# Nanobody variants against a cyanobacterial SCP domain

The target is an SCP domain-containing protein from Cyanophyceae.

Target sequence: MGLSFGLGACDRITTNPEATAPLLDVGLIETQVHQLTNEQRIAHNLRPLTTDAALATIARTHSRDMADRQFFDHVNPDGKSPSDRGFAQNYPCRKDYPDYYTEGIAENLYMTDRFNSVTTYNDVPAAYDWMHELDLAEATVQGWMNSPGHRANILTGTYDREGIGVVVDEATHKVYVTQNFC

Starting nanobody sequence: DVQLVESGGGLVQPGGSLRLSCAASGFTFTASAMGWFRQAPGKEREFIGAIAPYEGRWYYADSEQGRFTISRDNSKNTLYLQMNSLRPEDTAVYYCAKKILEGGPVYVGIEFDYWGQGTLVTVSS

This is the structural model for those sequences.
Amino acid sequence: MGLSFGLGACDRITTNPEATAPLLDVGLIETQVHQLTNEQRIAHNLRPLTTDAALATIARTHSRDMADRQFFDHVNPDGKSPSDRGFAQNYPCRKDYPDYYTEGIAENLYMTDRFNSVTTYNDVPAAYDWMHELDLAEATVQGWMNSPGHRANILTGTYDREGIGVVVDEATHKVYVTQNFC
Amino acid sequence: DVQLVESGGGLVQPGGSLRLSCAASGFTFTASAMGWFRQAPGKEREFIGAIAPYEGRWYYADSEQGRFTISRDNSKNTLYLQMNSLRPEDTAVYYCAKKILEGGPVYVGIEFDYWGQGTLVTVSS
């Protein structure tokens, strides 16, 4: 929580180091979200999911789109659902069983500020309590597990694999997470 | 709370037609995979067809080729089953159903999570 400001005698604006966002390793967040997801599945007597590079690409693309076009929704501004985006990448996720089949991918989304709090002065941000990679991963998976629909995706026994895509919007200090399942 | 209320069942002669309705509430209608099932007396519940979330693809059981059509009116939160060329073997209780998850895959040929009370269709002279 340390807050420190200094103004130079030369009219220079002195930045507070805690106002500067630390670099985030998005790949680490993705790995930690995957690990925490599988901890939940194992705790509920389910097989762990494997990572899938094609699903990760689909997920990252959606997270980047949400950041770039400033929306938060399963359906993008072009009207494309998660399964439509999968089909567009030749990933229909068709799975055949003896008496039935499934088609399409599932999706969990999370968006958060990458800080726990911010202190402002005259409506100008002065100091942030920045979150680390593990904090963000924990918040993501806990948020999903506390939401019945997202929780049900994580605990679906017929899913075998996942892809996770994390994007940081440096202009808004928001983190977008997409999790796609097959 | 999720509610699915089927209607439109009744007595119809062989060769006739019926349109079943499923009024839905308590969830985001367009975001759900939904389907129709039926159950004849003494038999297991049988899959008829489903629609994927978000104006997605339509899927039908192979056994129902061409006679039954599923449609959806998002403005009325209503799923329909149009049944044509009805036969006595179509006599059953017809159920509307949805998956608990918003989004996600469509399940073709197996049970869903939430069910309506059913509407009886009797095809008889």

Every structure and every effect on binding here is a computational judgement, not a measurement.

## Tyr54Pro, Tyr107Ala and Ile110Leu

With the starting nanobody as our baseline, do we keep, gain or lose binding with proline in place of Tyr54, alanine in place of Tyr107 and leucine in place of Ile110? We are predicted to lose a great deal, so the baseline stays.

The binder's Tyr54, in CDR2, rests against target His74, Val75, Ser81 and Pro82. In CDR3, its Tyr107 meets target Tyr100 and Thr102, while its Ile110 grazes that same target tyrosine. The variant cannot be placed reliably. Removing the aromatic rings may cost packing, but no single mutation can be blamed.

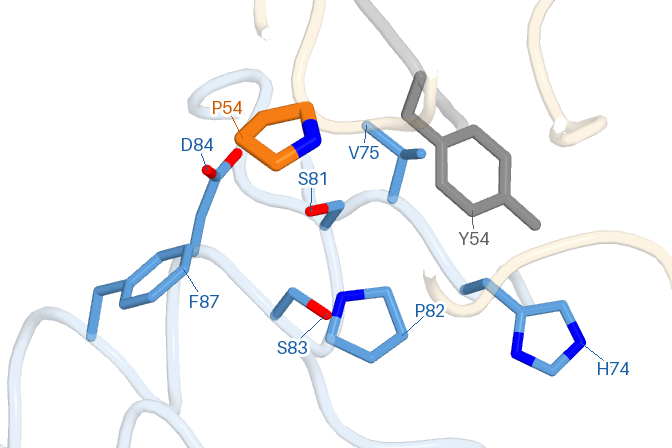
Proline (orange) in place of Tyr54 (gray), overlaid on the baseline's pose near target His74, Val75, Ser81 and Pro82 (blue). Throughout, dashed lines are the polar contacts of just the one model drawn; the description keeps to bonds found in a majority of the models.

## Thr30Arg

With arginine in place of Thr30, would the binder hold on more firmly? Yes, the predicted hold is firmer, and this becomes the baseline.

Threonine at this CDR1 position has no lasting contact with the target. Arginine, long and positively charged, reaches the target's Asp73 and forms a salt bridge, which probably accounts for the gain.

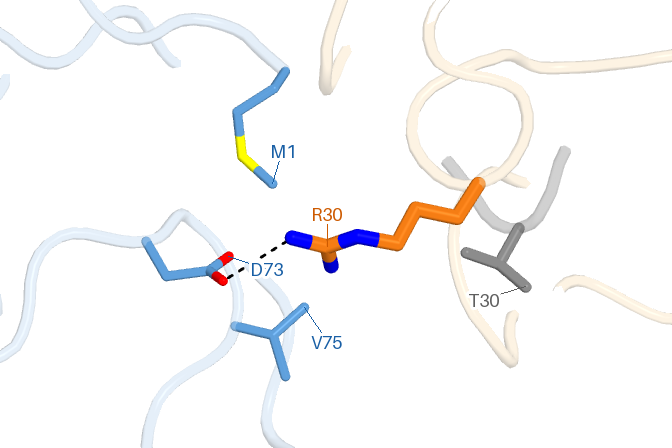
Arginine in place of Thr30, with target Asp73 and Val75.

## Leu101Pro and Val108Phe

Does proline in place of Leu101, with phenylalanine in place of Val108, favour or disfavour binding? The pair strongly disfavours predicted binding and is dropped.

The binder's Leu101 lies against Ala152 and Asn153 of a target helix. Its Val108 both touches the target's strand residue Tyr101 and hydrogen-bonds with it, backbone to backbone. No dependable pose emerges for the variant. Proline may distort CDR3, or phenylalanine may suit strand pairing less well than the β-branched valine.

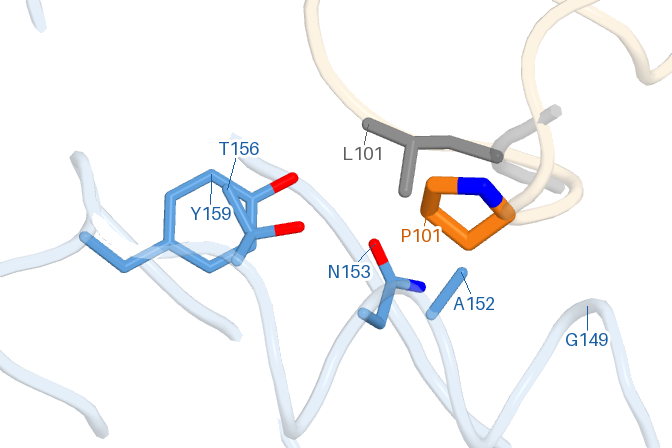
Proline in place of Leu101, with target Ala152 and Asn153.

## Leu101Gln and Val108Gly

Would the nanobody bind better or worse with glutamine in place of Leu101 and glycine in place of Val108? Far worse, by prediction, and the baseline stands.

Again the pose is uncertain. Glutamine brings a polar group toward the target's Ala152, while glycine removes the side chain beside the target's Tyr101 and loosens the backbone. This step and the previous one alter the same positions, so they cannot tell us which matters more.

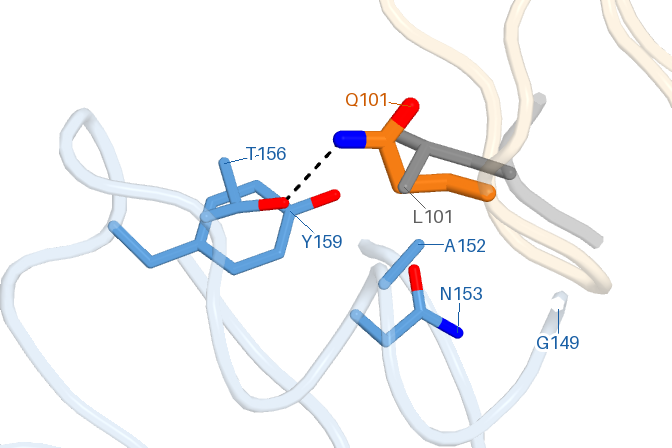
Glutamine in place of Leu101, with target Ala152, Asn153 and Tyr159.

## Ala31Ser and Tyr54Gly

Should we expect to keep, gain or lose binding with serine in place of Ala31 and glycine in place of Tyr54? A large gain is predicted, and both mutations enter the baseline.

Where alanine has no stable partner, the binder's Ser31 hydrogen-bonds to target Asp73 and leans on target His74. Glycine gives up the tyrosine's packing and only skims target Val75, Gly79 and Ser81. In CDR3, the binder's Glu102 gains a backbone hydrogen bond with target Gly149 and contact with target His150, although its Val106 stops resting against target Glu103. The new hydroxyl may help, or losing the ring may let the loops settle differently.

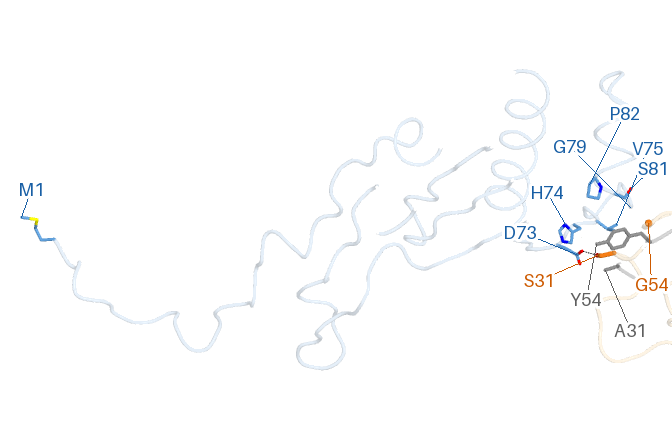
Glycine in place of Tyr54 and serine in place of Ala31, with target Asp73, His74, Val75 and Ser81.

## Gly109Pro

Would proline in place of Gly109 give the binder a firmer hold? No, the computed hold is much weaker, so glycine remains.

This CDR3 glycine only brushes the target's Asp99 and Tyr100, whereas proline sits against the tyrosine. The added contact does not explain the loss. Perhaps proline's ring restricts the backbone right beside the binder's strand-pairing Val108.

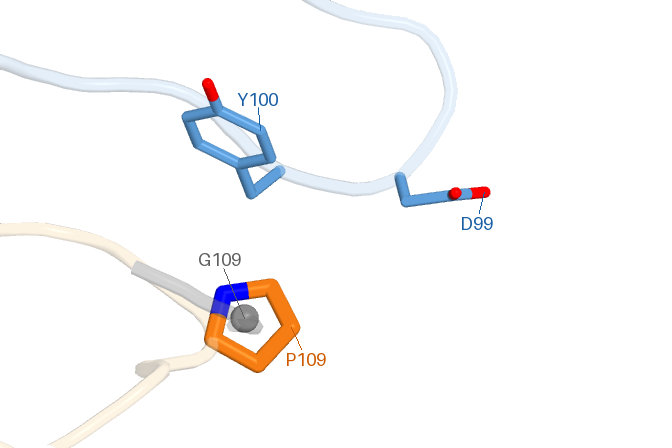
Proline in place of Gly109, with target Asp99 and Tyr100.

## Glu102Tyr and Tyr107Trp

Is binding favoured or disfavoured by tyrosine in place of Glu102 and tryptophan in place of Tyr107? It is heavily disfavoured in the prediction, and neither is kept.

Tryptophan still meets target Tyr100 and Thr102. The binder's Tyr102 retains a backbone hydrogen bond to target Asn153 but loses glutamate's contacts with target Gly149 and His150. The binder's Leu101 also comes away from that helix, and its Ser31 loses the bond to target Asp73. This suggests trouble along the helix, though neither mutation is tested alone.

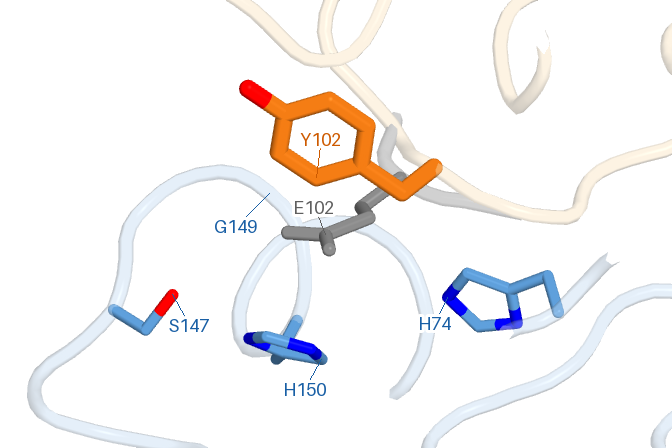
Tyrosine in place of Glu102, with target His74, Gly149 and His150.

## Glu55Thr and Gly109Trp

Does the nanobody bind better or worse with threonine in place of Glu55 and tryptophan in place of Gly109? It is expected to bind far worse, leaving the baseline unchanged.

Both positions go from glancing to closer contact: threonine with target Gly79, and tryptophan with target Tyr100 and Tyr101. Meanwhile the binder's Pro105 parts from target Tyr159. The bulky tryptophan may displace CDR3, but the contacts hardly explain so large a loss.

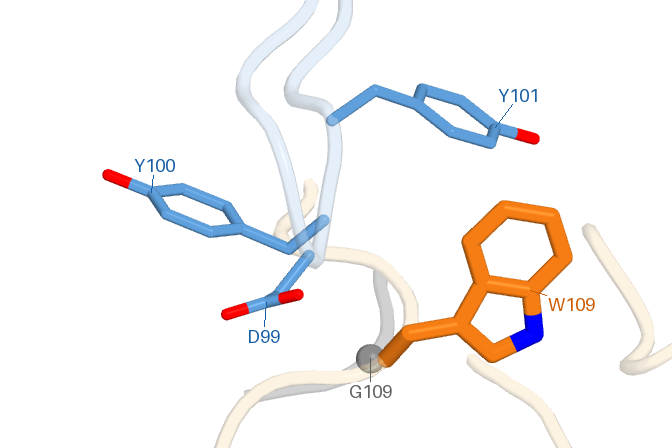
Tryptophan in place of Gly109, with target Asp99, Tyr100 and Tyr101.

## Ala52Ser, Pro53Gly and Leu101Asp

Does the nanobody keep, gain or lose binding with serine in place of Ala52, glycine in place of Pro53 and aspartate in place of Leu101? It is predicted to gain, and all three join the baseline.

Serine comes just within reach of target Ser83, and glycine, like proline, grazes target Ser81. Aspartate trades leucine's packing for faint contact around target Ala152 and Asn153. The binder also loses its Ser31 bond to target Asp73, its Pro105 contact with target Tyr159 and its Tyr107 contact with target Tyr100. These changes leave the gain unexplained, but leucine is evidently dispensable in this combination.

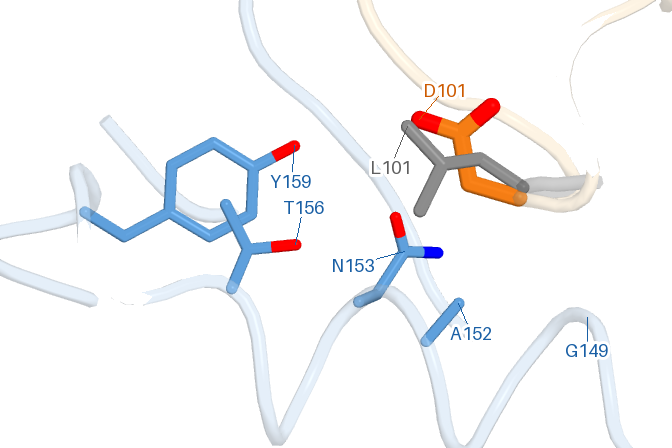
Aspartate in place of Leu101, with target Gly149, Ala152, Asn153 and Tyr159.

## Gly53Leu, Gly109Asn and Ile110Tyr

Given leucine in place of Gly53, asparagine in place of Gly109 and tyrosine in place of Ile110, would the binder grip more firmly? No, its modelled grip is about the same, and the baseline is retained.

Leucine settles against target Ser81 and Pro82, and asparagine hydrogen-bonds to the backbone of target Asp99. The binder's Tyr107, Asn109 and Tyr110 all meet target Tyr100, while its Ile100 leaves target Pro148. New contacts need not bring a net benefit.

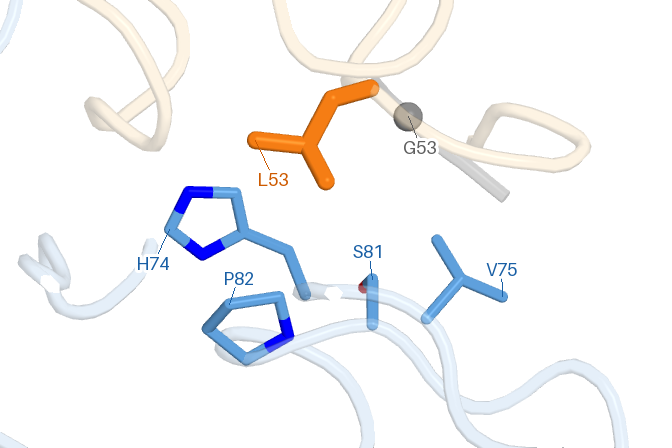
Leucine in place of Gly53, with target Ser81 and Pro82.

## Gly54Leu

Does leucine in place of Gly54 work for or against binding? Strongly against, according to the prediction, so the baseline keeps glycine.

Glycine lies lightly beside target Val75, Gly79 and Ser81, but leucine finds no consistent partner. The binder's Glu55 gains a salt bridge with target Lys80, and its Ile100 loses target Pro148. Leucine may force CDR2 out of a shape that glycine adopts easily.

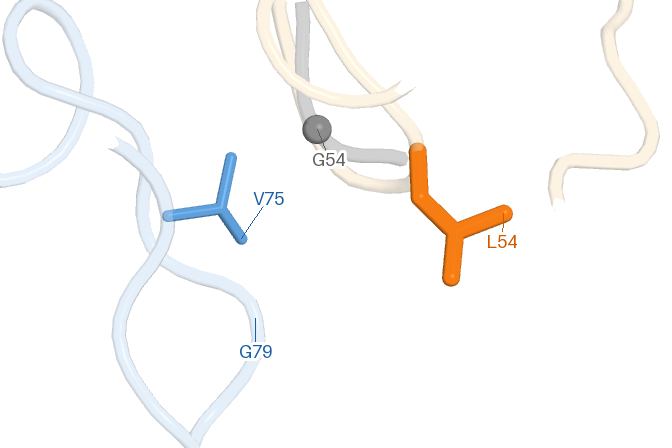
Leucine in place of Gly54, with target Val75 and Gly79.

## Gly53Ile and Ile100Met

With isoleucine in place of Gly53 and methionine in place of Ile100, would the nanobody bind better or worse? Neither: it is predicted to bind about as well, and the baseline stays.

Isoleucine makes fuller contact with target Ser81. Methionine meets target Ala152, whereas the binder's Ile100 meets target Pro148, a helical turn away. One hydrophobic contact plausibly substitutes for another.

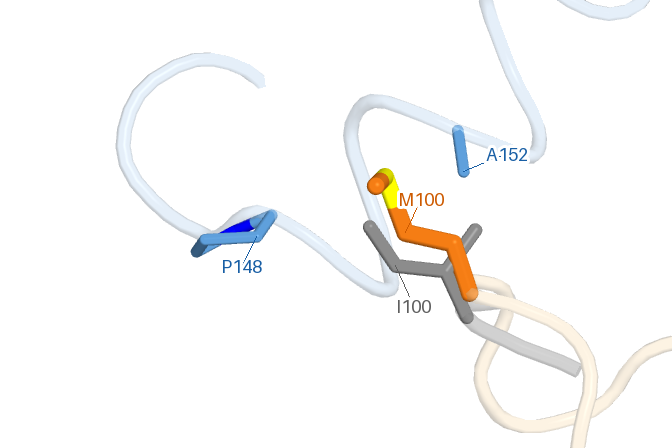
Methionine in place of Ile100, with target Pro148 and Ala152.

## Ser31Arg, Gly54Leu and Gly103Ile

Is binding kept, gained or lost with arginine in place of Ser31, leucine in place of Gly54 and isoleucine in place of Gly103? Much is expected to be lost, and none of these mutations is carried forward.

The nanobody adopts a different pose, with arginine forming a salt bridge to target Asp73 and leucine against target His74. Isoleucine contacts target His74, Gly149 and His150, but the backbone hydrogen bond between binder Gly103 and target Glu107 is gone. Crowding may drive the shift, although the leucine mutation is already costly alone.

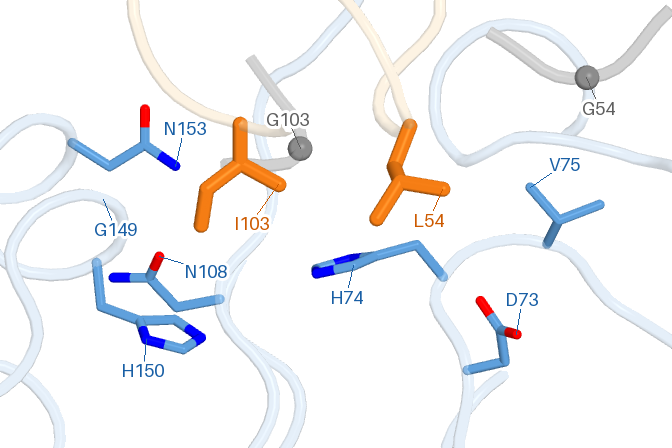
Isoleucine in place of Gly103 and leucine in place of Gly54, with target His74, Gly149 and His150.

## Arg57Lys

Would the binder hold more tightly with lysine in place of Arg57? No, about as tightly as before by prediction, so arginine stays.

This CDR2 arginine lies against the target's Phe87, while lysine instead forms a salt bridge with the target's Glu103. The two interactions appear to be of similar worth.

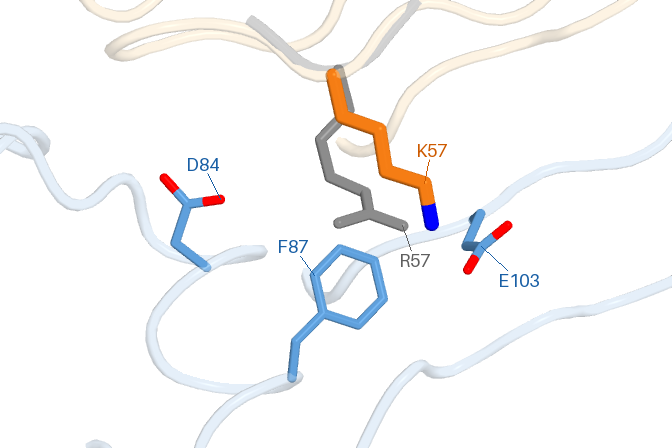
Lysine in place of Arg57, with target Phe87 and Glu103.

## Gly104Gln

Does glutamine in place of the binder's Gly104 favour or disfavour binding? It sharply disfavours computed binding and is set aside.

Either residue only skirts target Ile105, Ala106 and Asn153. The binder's Tyr107 regains target Tyr100 and its Ile100 loses target Pro148, but that exchange also occurs in a neutral step. The contacts offer no clear cause; this part of CDR3 may need glycine's backbone freedom.

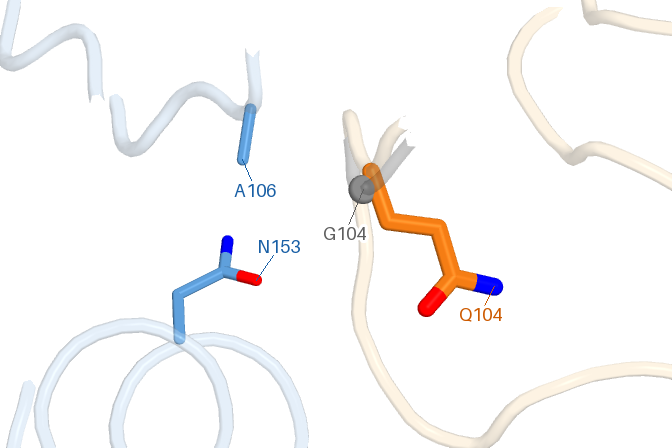
Glutamine in place of Gly104, with target Ala106 and Asn153.

## Arg30Ser, Glu102Asp and Tyr107Phe

Will the nanobody bind better or worse with serine in place of Arg30, aspartate in place of Glu102 and phenylalanine in place of Tyr107? Much worse, the prediction says, and the baseline holds.

Serine forfeits the salt bridge to target Asp73. Aspartate, a carbon shorter than glutamate, loses target Gly149, His150 and Asn153 and merely brushes target His74. Phenylalanine keeps a ring against target Thr102 and also reaches target Tyr100. The serine or the aspartate could explain the decline, which new CDR2 bonds to target Lys80 and Ser81 do not offset.

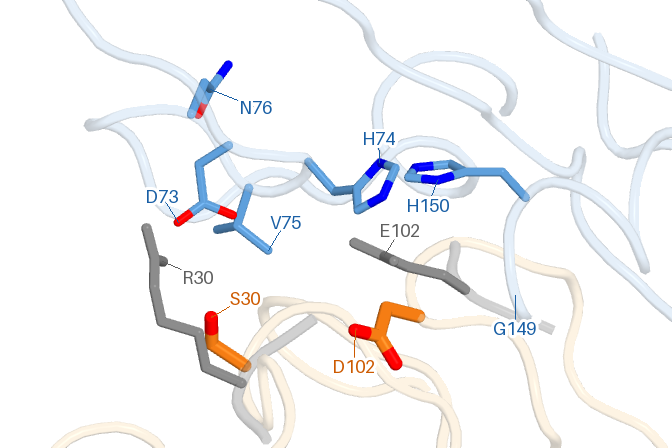
Aspartate in place of Glu102 and serine in place of Arg30, with target Asp73, His74, Gly149 and His150.

## Val106Tyr

Would we keep, gain or lose binding with tyrosine in place of Val106? A large loss is predicted, so valine remains.

Tyrosine preserves the backbone hydrogen bond with target Glu103 and adds packing and further hydrogen bonding to it. Elsewhere, the binder's Glu55 engages target Gly79 and Lys80, while its Ile100 leaves target Pro148. The local contacts do not explain the result, though accommodating the ring may shift the binder unfavourably.

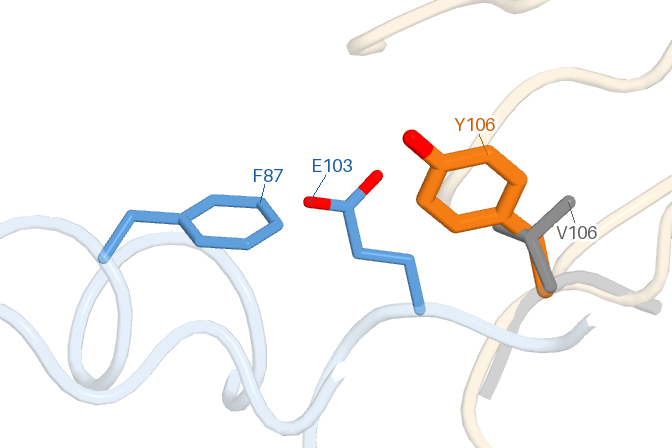
Tyrosine in place of Val106, with target Phe87 and Glu103.

## What the target asks of a binder

The best design combines Thr30Arg, Ala31Ser, Ala52Ser, Pro53Gly, Tyr54Gly and Leu101Asp. It has a confidently modelled interface and is predicted to bind far better than the start.

Its sequence: DVQLVESGGGLVQPGGSLRLSCAASGFTFRSSAMGWFRQAPGKEREFIGAISGGEGRWYYADSEQGRFTISRDNSKNTLYLQMNSLRPEDTAVYYCAKKIDEGGPVYVGIEFDYWGQGTLVTVSS

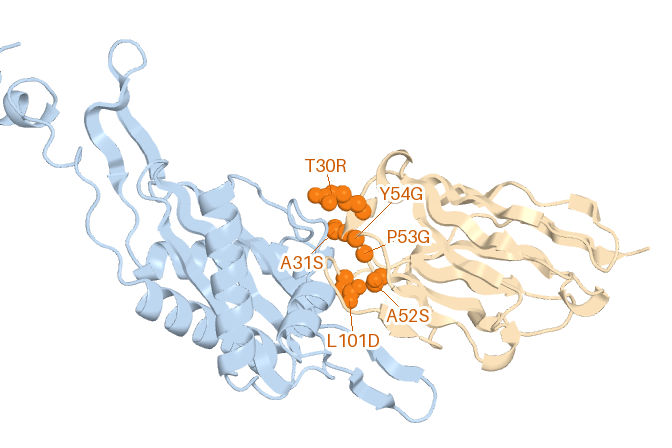
The whole complex, with the target pale blue, the binder pale orange and the side chains that differ from the start as orange spheres.

The predictions favour a CDR3 that pairs with the target's backbone: binder Glu102 with target Gly149, binder Gly103 with target Glu107, binder Val106 with target Glu103, and binder Val108 with target Tyr101. Around these, the binder's Ile100, Pro105, Tyr107 and Ile110 supply nonpolar and aromatic packing. Single mutations support keeping glycine at binder position 104 and compact valine at 106. The case for glutamate at 102, glycine at 103 and valine at 108 rests on combined mutations.

In the other loops, the predictions favour arginine at binder position 30, facing target Asp73, and small residues at 31 and 54, with serine beside target His74. Binder position 57 accepts arginine or lysine, and the binder's Tyr59, never varied, hydrogen-bonds to target Glu103.

They disfavour leucine at binder position 54, glutamine at 104, tyrosine at 106 and proline at 109. Extra bulk repeatedly adds contacts without improving predicted binding, so preserving the loops' shape and backbone hydrogen bonds appears to matter more than touching more of the target.